# Side-chain swaps in a nanobody against a Bacteroidota HPt domain-containing protein

Target, an HPt domain-containing protein from Bacteroidota: MSKTEPEFNHLPIGENTGKICDMSYIKESFGEKNNLIIEIIDTFISQVSEELLTINDAVEKIDFKTIRSTAHKMKTSVSIMGISSIKPILVEMEITGESDSDIKKLSELNHKLNSLCSQAIAEITAEKQNFC

Starting nanobody (VHH): QVQLQESGGGLVQPGGSLTLSCAASGYASDGYMMGWFRQAPGKENEGVAAIRRTGGRTTYADSVKGRFTISRDNAKDTVYLRMNSLKPEDTAIYYCASSHLEIARAEFYAYWGQGTQVTVSS

The predicted pose of the binder on its target:
């Protein structure tokens, strides 16, 4: 880790961990229902993993319709899990898949999507242990 | 803009049958889960039946098992609830709902219809 200290003495002391998941919605909505929270996390991991495979295959096959429809569906899952950094990528993939038809751009967006989703899955998997 | 439209409600005698339909459009038609919920006067909203888009797996509330059947026609983007052996306790507003998460709980249904009244009375 090569992060530097903030430049200002007057800023709150803190460390940016690079976390992209915000569990606040799930904890606030279902806080005492640990088994349900585990089910939600397991469903997210399973569903997102399958959606990534679908988009990866669609990019290889230049299937804009599948890219667009899958990116659209993923927005619900990422919103529930508080993964705000992934949502703009999904929005841009949806738009590019509909009106621009630029497969090079979709491939670049998909690379970012896979990287961020891998990080999100790792974070959520670690967070899941707090409810076991 | 209405993305889920229920139809088929009405007045029926005890022991009778009704079939509700729910036509989906727009983003609601892309849901991984479709379901029927109901709200009786003075009661909380309760799940009645749900169906997955693929594979056709269904779930039912205990109070309707064996009497109600949920089904889905993906070509028409339509979900049905066939209700047999109706009882006065089935009197409620029935809502169709759609979710982009494969969990059959109301909290995850993002799209809701306006509801259709079912009244079971002599």
């Amino acid at each position: 880790m090569s992060k530097t200290e903030p430049e200002f003495n007057h800023l709150p002391i803190g460390e940016n961990t690079g976390k992209i998941c915000d569990m606040s919605y799930i904890k606030e909505s279902f806080g005492e229902k640990n088994n349900l929270i585990i089910e939600i996390i397991d469903t997210f991991i399973s569903q997102v993993s399958e959606e990534l495979l679908t988009i990866n295959d669609a990019v290889e096959k230049i299937d804009f319709k599948t890219i667009r429809s899958t990116a659209h569906k993923m927005k619900t899952s990422v919103s529930i899990m508080g993964i705000s950094s992934i949502k703009p990528i999904l929005v841009e993939m949806e738009i590019t898949g509909e009106s621009d038809s630029d497969i090079k751009k979709l491939s670049e967006l998909n690379h970012k999507l896979n990287s961020l989703c891998s990080q999100a899955i790792a974070e959520i998997t670690a967070e899941k242990q707090n409810f076991c | 803009q209405v993305q889920l439209q229920e139809s088929g409600g009405g007045l029926v005698q005890p022991g009778g049958s009704l079939t509700l339909s729910c036509a989906a459009s727009g983003y609601a038609s892309d849901g991984y889960m479709m379901g029927w919920f109901r709200q009786a006067p003075g009661k909380e909203n309760e799940g009645v039946a749900a169906i997955r888009r693929t594979g056709g797996r269904t779930t039912y509330a205990d109070s309707v098992k064996g009497r109600f059947t949920i089904s889905r026609d993906n070509a028409k983007d339509t979900v049905y609830l066939r209700m047999n052996s109706l009882k006065p306790e089935d009197t409620a507003i029935y809502y169709c709902a759609s979710s982009h998460l494969e969990i059959a709980r109301a909290e995850f249904y993002a799209y809701w219809g306006q509801g259709t009244q079912v009244t079971v009375s002599s």

The site was almost entirely helical. It included a hydrophobic group of target residues (F30, L36, I40, F44 and I80) and a more polar one (T43, Q47, E51, H72, K73 and T76). The nanobody, numbered sequentially rather than by an antibody scheme, approached through CDR1 and CDR3.

All structures and outcomes here were computed, and none was measured. Each variant was built on and compared with the reference, meaning the best design up to that point.

## H100P

Binder H100, in CDR3, formed a backbone hydrogen bond to target Q47. With proline there, predicted binding was about the same, and the swap was not kept. P100 retained that bond and packed against target T76 and I80, but the pose shifted. Binder R53 gained contact with target Q47 and a salt bridge to E51, while binder Y32 lost its hold on both and L101 left target T43. These gains and losses may have cancelled.

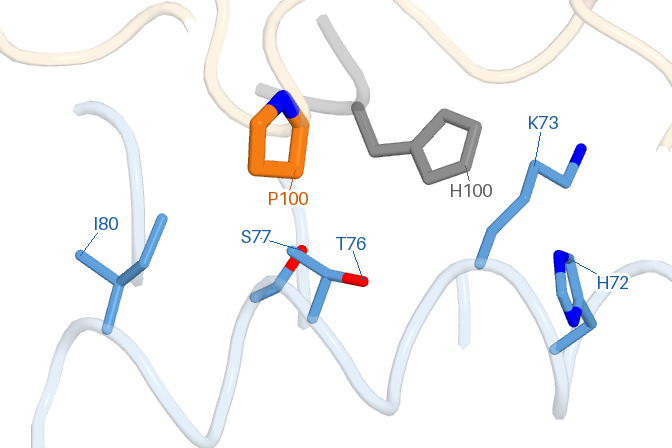
H100P near target H72, K73, T76, S77 and I80, with the old side chain in gray, the new one in orange and target residues in blue. The close-ups each come from a single predicted structure, whose polar contacts are dashed; the text follows the consensus of the predictions, so the two can differ.

## F108L

Binder F108, in CDR3, lay against target F30, I40 and I80. The leucine variant was predicted to bind more weakly and was dropped. It had no reliable pose to inspect, but in this starting design the smaller side chain may have left the hydrophobic patch underfilled.

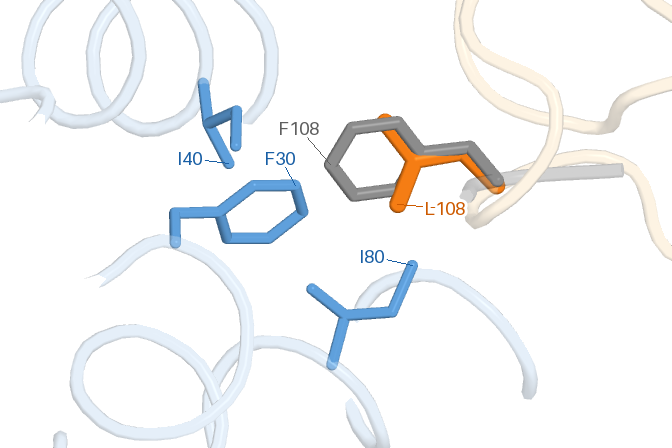
F108L with target F30, I40 and I80.

## Y27M

In CDR1, binder Y27 rested on target H72. Methionine gave weaker predicted binding, so tyrosine stayed. The variant could not be placed with confidence. A flexible chain may be a poor substitute for a broad, flat ring against histidine.

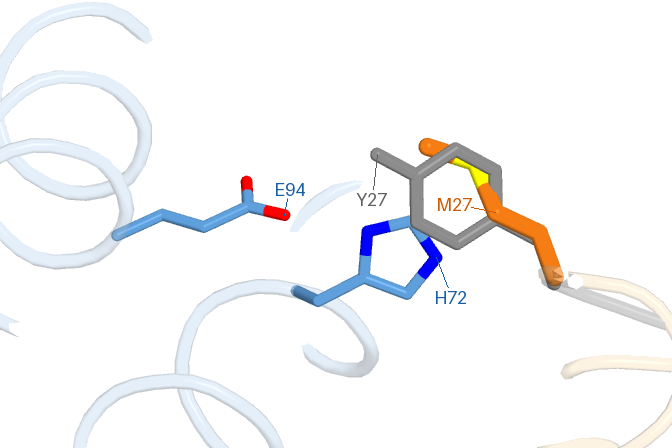
Y27M, laid onto the reference pose, with target H72 and E94.

## Y27H + E107W

This variant changed binder Y27, the partner of target H72, and CDR3 residue E107, which touched target F30. The pair was predicted to bind more weakly and was discarded. Its pose was uncertain, and the loss could not be assigned to either the smaller ring at 27 or the bulky one at 107.

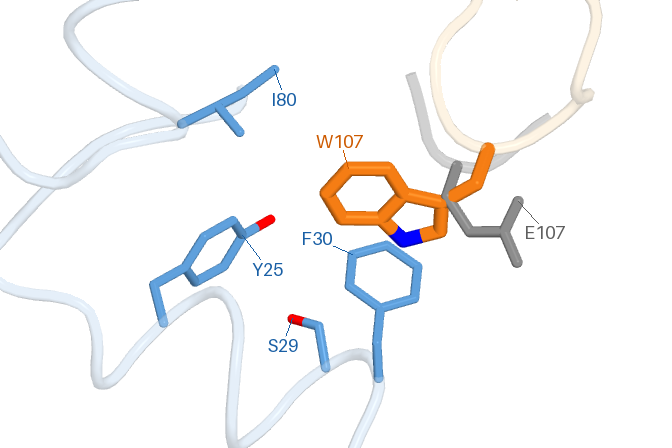
The E107W swap with target Y25, S29, F30 and I80.

## L101F

Binder L101, in CDR3, packed against target T43. Phenylalanine was predicted to bind far more tightly, and this variant became the reference. F101 kept T43 and also reached target I40, F44, S77 and I80, while binder I103 gained contact with target E39. The ring probably filled a largely hydrophobic hollow between helices whose edge leucine had only touched.

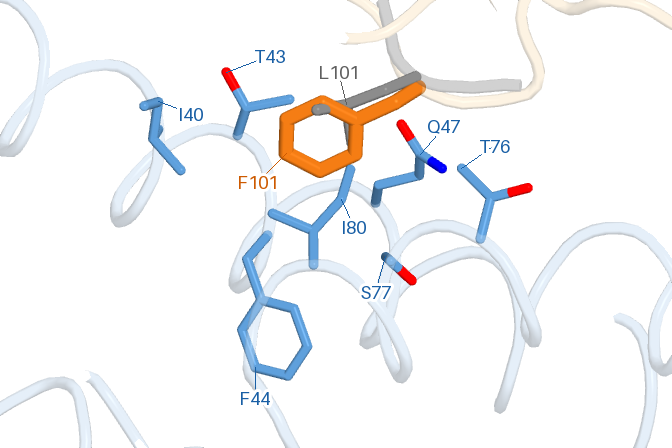
L101F among target I40, T43, F44, Q47, T76, S77 and I80.

## G31S

Binder G31, in CDR1, had no lasting contact with the target. Serine left predicted binding essentially unchanged and was not carried forward. S31 made no lasting contact either, which probably explained the indifference. Neighbouring D30 gained a salt bridge to target K73, without evident benefit.

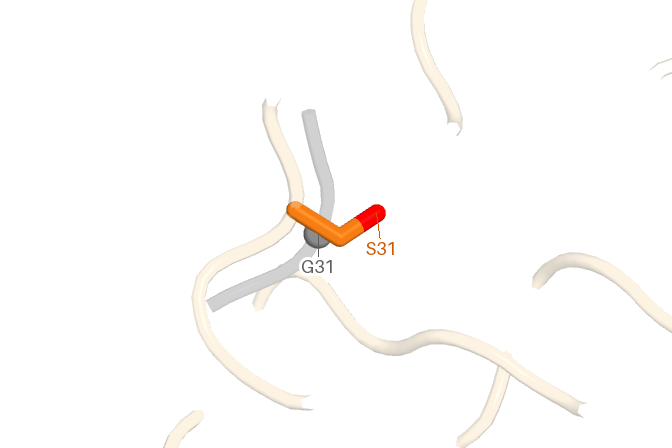
G31S, with no target residue near enough to be drawn.

## H100V + A110P

In the reference, binder H100 packed against target K73 and T76 besides bonding to Q47, whereas A110, further along CDR3, had no consistent partner. The double variant was predicted to bind far more weakly and was set aside. No dependable pose emerged. Both swaps restrict backbone freedom and could have reshaped the loop, but this variant could not separate their effects.

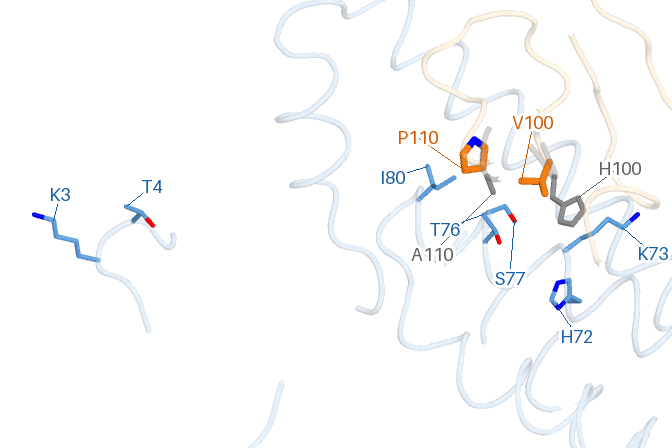
H100V + A110P with target residues including H72, K73, T76, S77 and I80.

## F101S

Binder F101 sat among target I40, T43, F44, S77 and I80. With serine, the nanobody was predicted to bind far more weakly, so F101 remained. The pose became uncertain, presumably because a small polar side chain left the hollow empty. The order of phenylalanine, then leucine, then serine suggested that hydrophobic bulk mattered here.

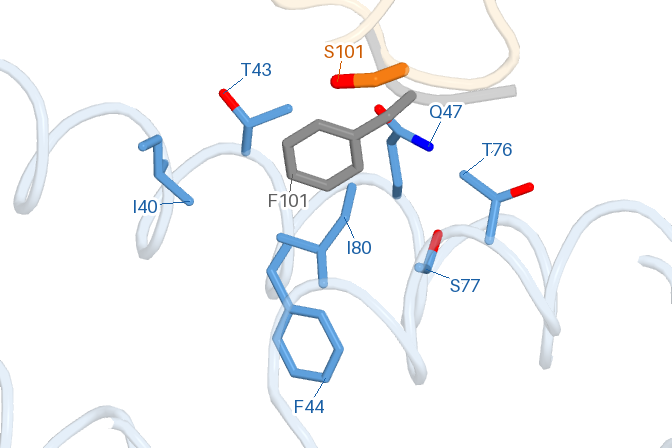
F101S among target I40, T43, F44, Q47, T76, S77 and I80.

## D30E + E102D

Binder D30, in CDR1, touched target K73, and E102, in CDR3, made a backbone hydrogen bond to target Q47. Exchanging the two acids weakened predicted binding, and neither swap was kept. E30 only grazed target S69 and K73, while D102 preserved the backbone bond. As the charges were unchanged, side-chain length probably mattered, though at which position remained unresolved.

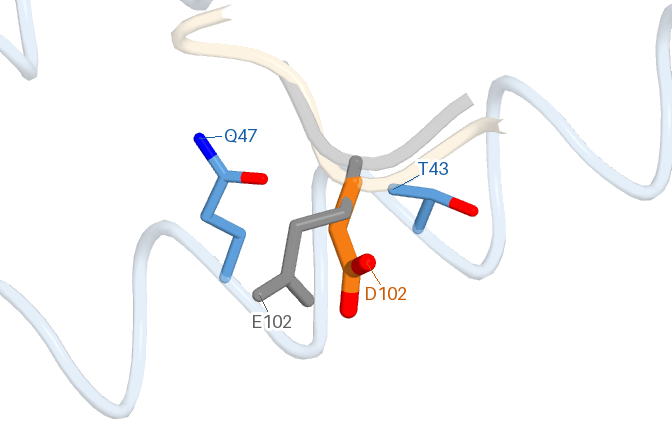
The E102D swap with target T43 and Q47.

## F108L + A110P

Binder F108 still covered target F30, I40 and I80, and A110 still lacked a steady contact. Together the swaps were predicted to bind more tightly, making a new reference that also carried F101. L108 kept the same partners, and P110 packed against target T76. Binder D30 gained a salt bridge to target K73, and E107 gained a backbone hydrogen bond to target Y25 and contact with S29.

F108L alone had been unfavorable in the starting design. Leucine may have sufficed once F101 shared I40 and I80, or proline may have set the loop in a shape that suited it. Neither swap could be credited alone.

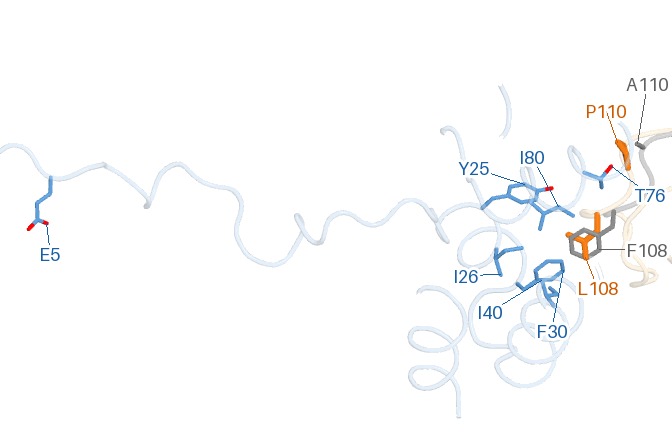
F108L + A110P with target residues including Y25, I26, F30, I40, T76 and I80.

## H100V

Binder H100 now touched target K73 and kept its backbone bond to Q47. Valine on its own was predicted to bind far more weakly and was rejected. It yielded no trustworthy pose, but the result suggested that H100V could have accounted for the earlier loss with A110P. Valine can make the same backbone bond, so lost side-chain packing or a changed loop shape was the likelier cause.

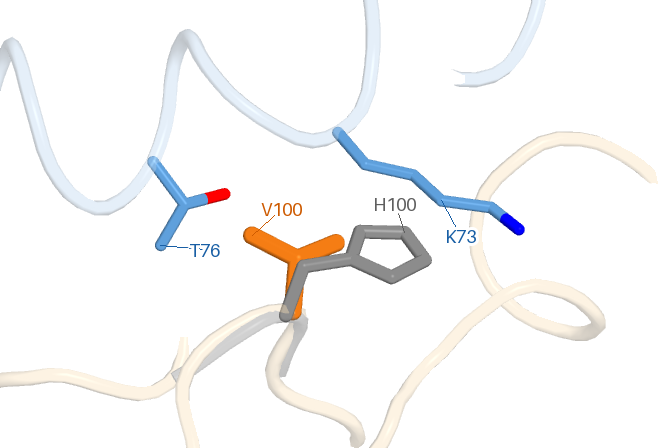
H100V, laid onto the reference pose, with target K73 and T76.

## Y27N

Binder Y27 continued to lie against target H72. Predicted binding was far weaker with asparagine, and the reference stood. N27 still touched H72 and even hydrogen-bonded to it, but binder Y32 lost packing against target E51, and E107 lost contact with target S29. Taken with the methionine result, this suggested that the large ring helped seat the nanobody in a way that a hydrogen bond could not replace.

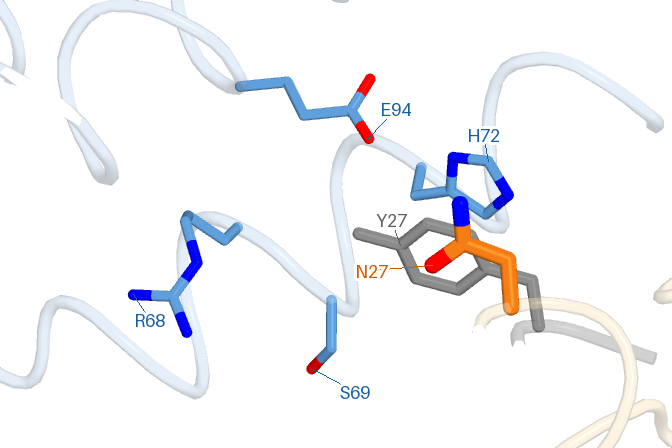
Y27N with target R68, S69, H72 and E94.

## H100F

Phenylalanine replaced binder H100, the residue against target K73 and Q47. This variant was predicted to bind far more weakly and was not retained. With no credible pose, contacts offered no explanation. An aromatic ring was evidently not enough, and histidine's size or polarity may have mattered. Only proline had matched histidine, in the starting design and with a shifted pose.

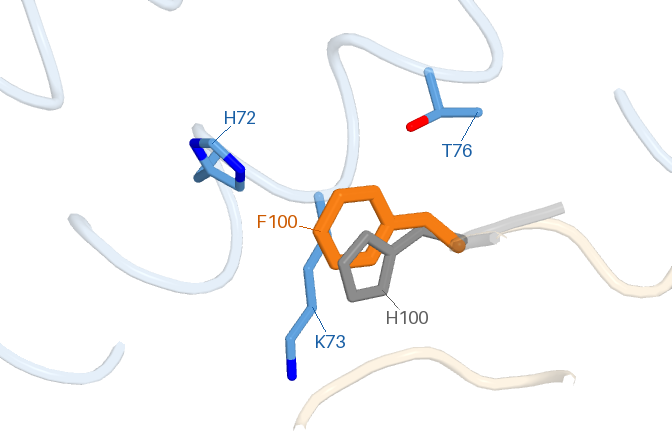
H100F, laid onto the reference pose, with target H72, K73 and T76.

## E107L

Binder E107 packed against target S29 and F30 and made a backbone hydrogen bond to Y25. Leucine was predicted to bind more weakly, so glutamate was kept. L107 preserved all these contacts, which therefore did not explain the loss. The position may have been exposed enough to suit a charged side chain.

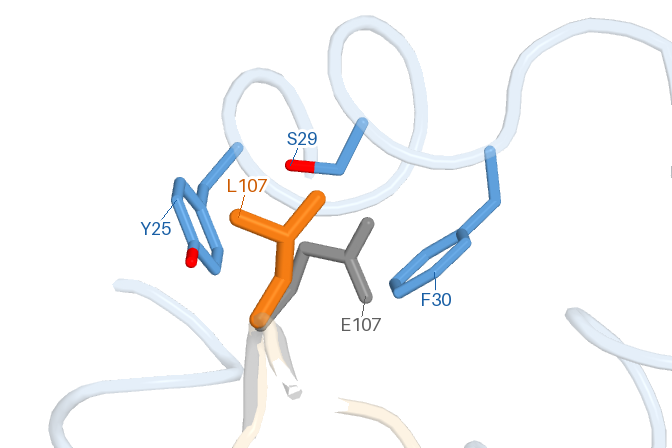
E107L with target Y25, S29 and F30.

## H100L + I103K

These CDR3 swaps replaced binder H100, beside target Q47 and K73, and I103, which lay on target E39, I40 and T43. The combination was predicted to bind far more weakly and was dropped. It had no well-defined pose. Leucine may have shared the drawbacks of valine and phenylalanine at 100. Lysine might have paired with E39, but would also have brought charge near hydrophobic I40, and its own effect remained unknown.

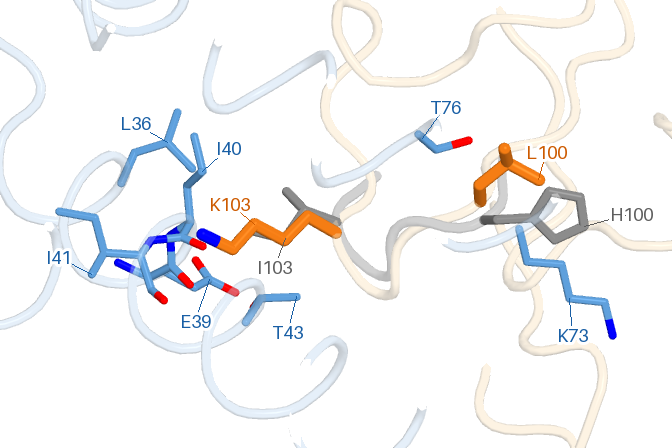
H100L + I103K, laid onto the reference pose, with target residues including E39, I40, T43, K73 and T76.

## Y32D + I103V

Binder Y32, in CDR1, packed against target Q47, E51 and K73 and hydrogen-bonded to E51, while I103 lay on target E39, I40 and T43. The variant was predicted to bind far more weakly, leaving the reference unchanged. V103 kept its partners, but D32 merely brushed K73, and binder D30 lost its salt bridge to that lysine. The contacts pointed toward Y32D, which removed a ring and put an acid near E51, although neither swap was tested alone.

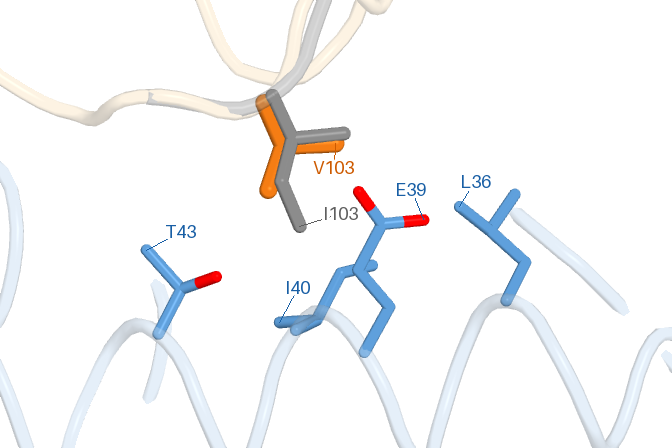
The I103V swap with target L36, E39, I40 and T43.

## The resulting design

The best design carried L101F + F108L + A110P. It was predicted to bind far more tightly than the starting nanobody, with moderate confidence in the modelled interface.

Final nanobody: QVQLQESGGGLVQPGGSLTLSCAASGYASDGYMMGWFRQAPGKENEGVAAIRRTGGRTTYADSVKGRFTISRDNAKDTVYLRMNSLKPEDTAIYYCASSHFEIARAELYPYWGQGTQVTVSS

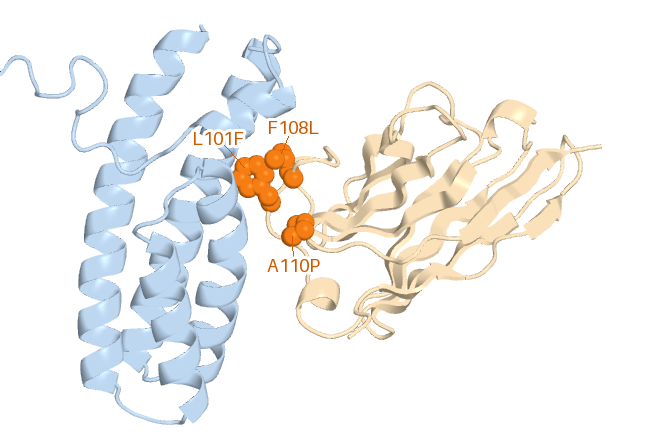
The final complex, with the target in pale blue, the binder in pale orange and side chains that differ from the start as orange spheres.

## What the predictions favored

The clearest preference was for a large aromatic side chain at binder position 101, filling the space among target I40, T43, F44, S77 and I80. Hydrophobic residues at binder 103 and 108 extended this core over target I40 and F30. Leucine at 108 was favorable only in the company of F101 and P110, the latter resting on target T76.

On the polar side, the predictions favored binder Y27 against target H72, and H100 against target K73, with the backbones of binder 100 and 102 bonded to target Q47. The best design also kept binder Y32 bonded to target E51 and D30 paired with target K73, though both were varied only in double swaps. At the other edge, beside target S29 and F30, glutamate was preferred to leucine at binder 107.

The predictions argued against a small polar residue at 101, methionine or asparagine at 27, and valine or phenylalanine at 100. Added hydrophobicity helped where there appeared to be a hollow to fill, but not at 100 or 107, where the best design kept polar side chains.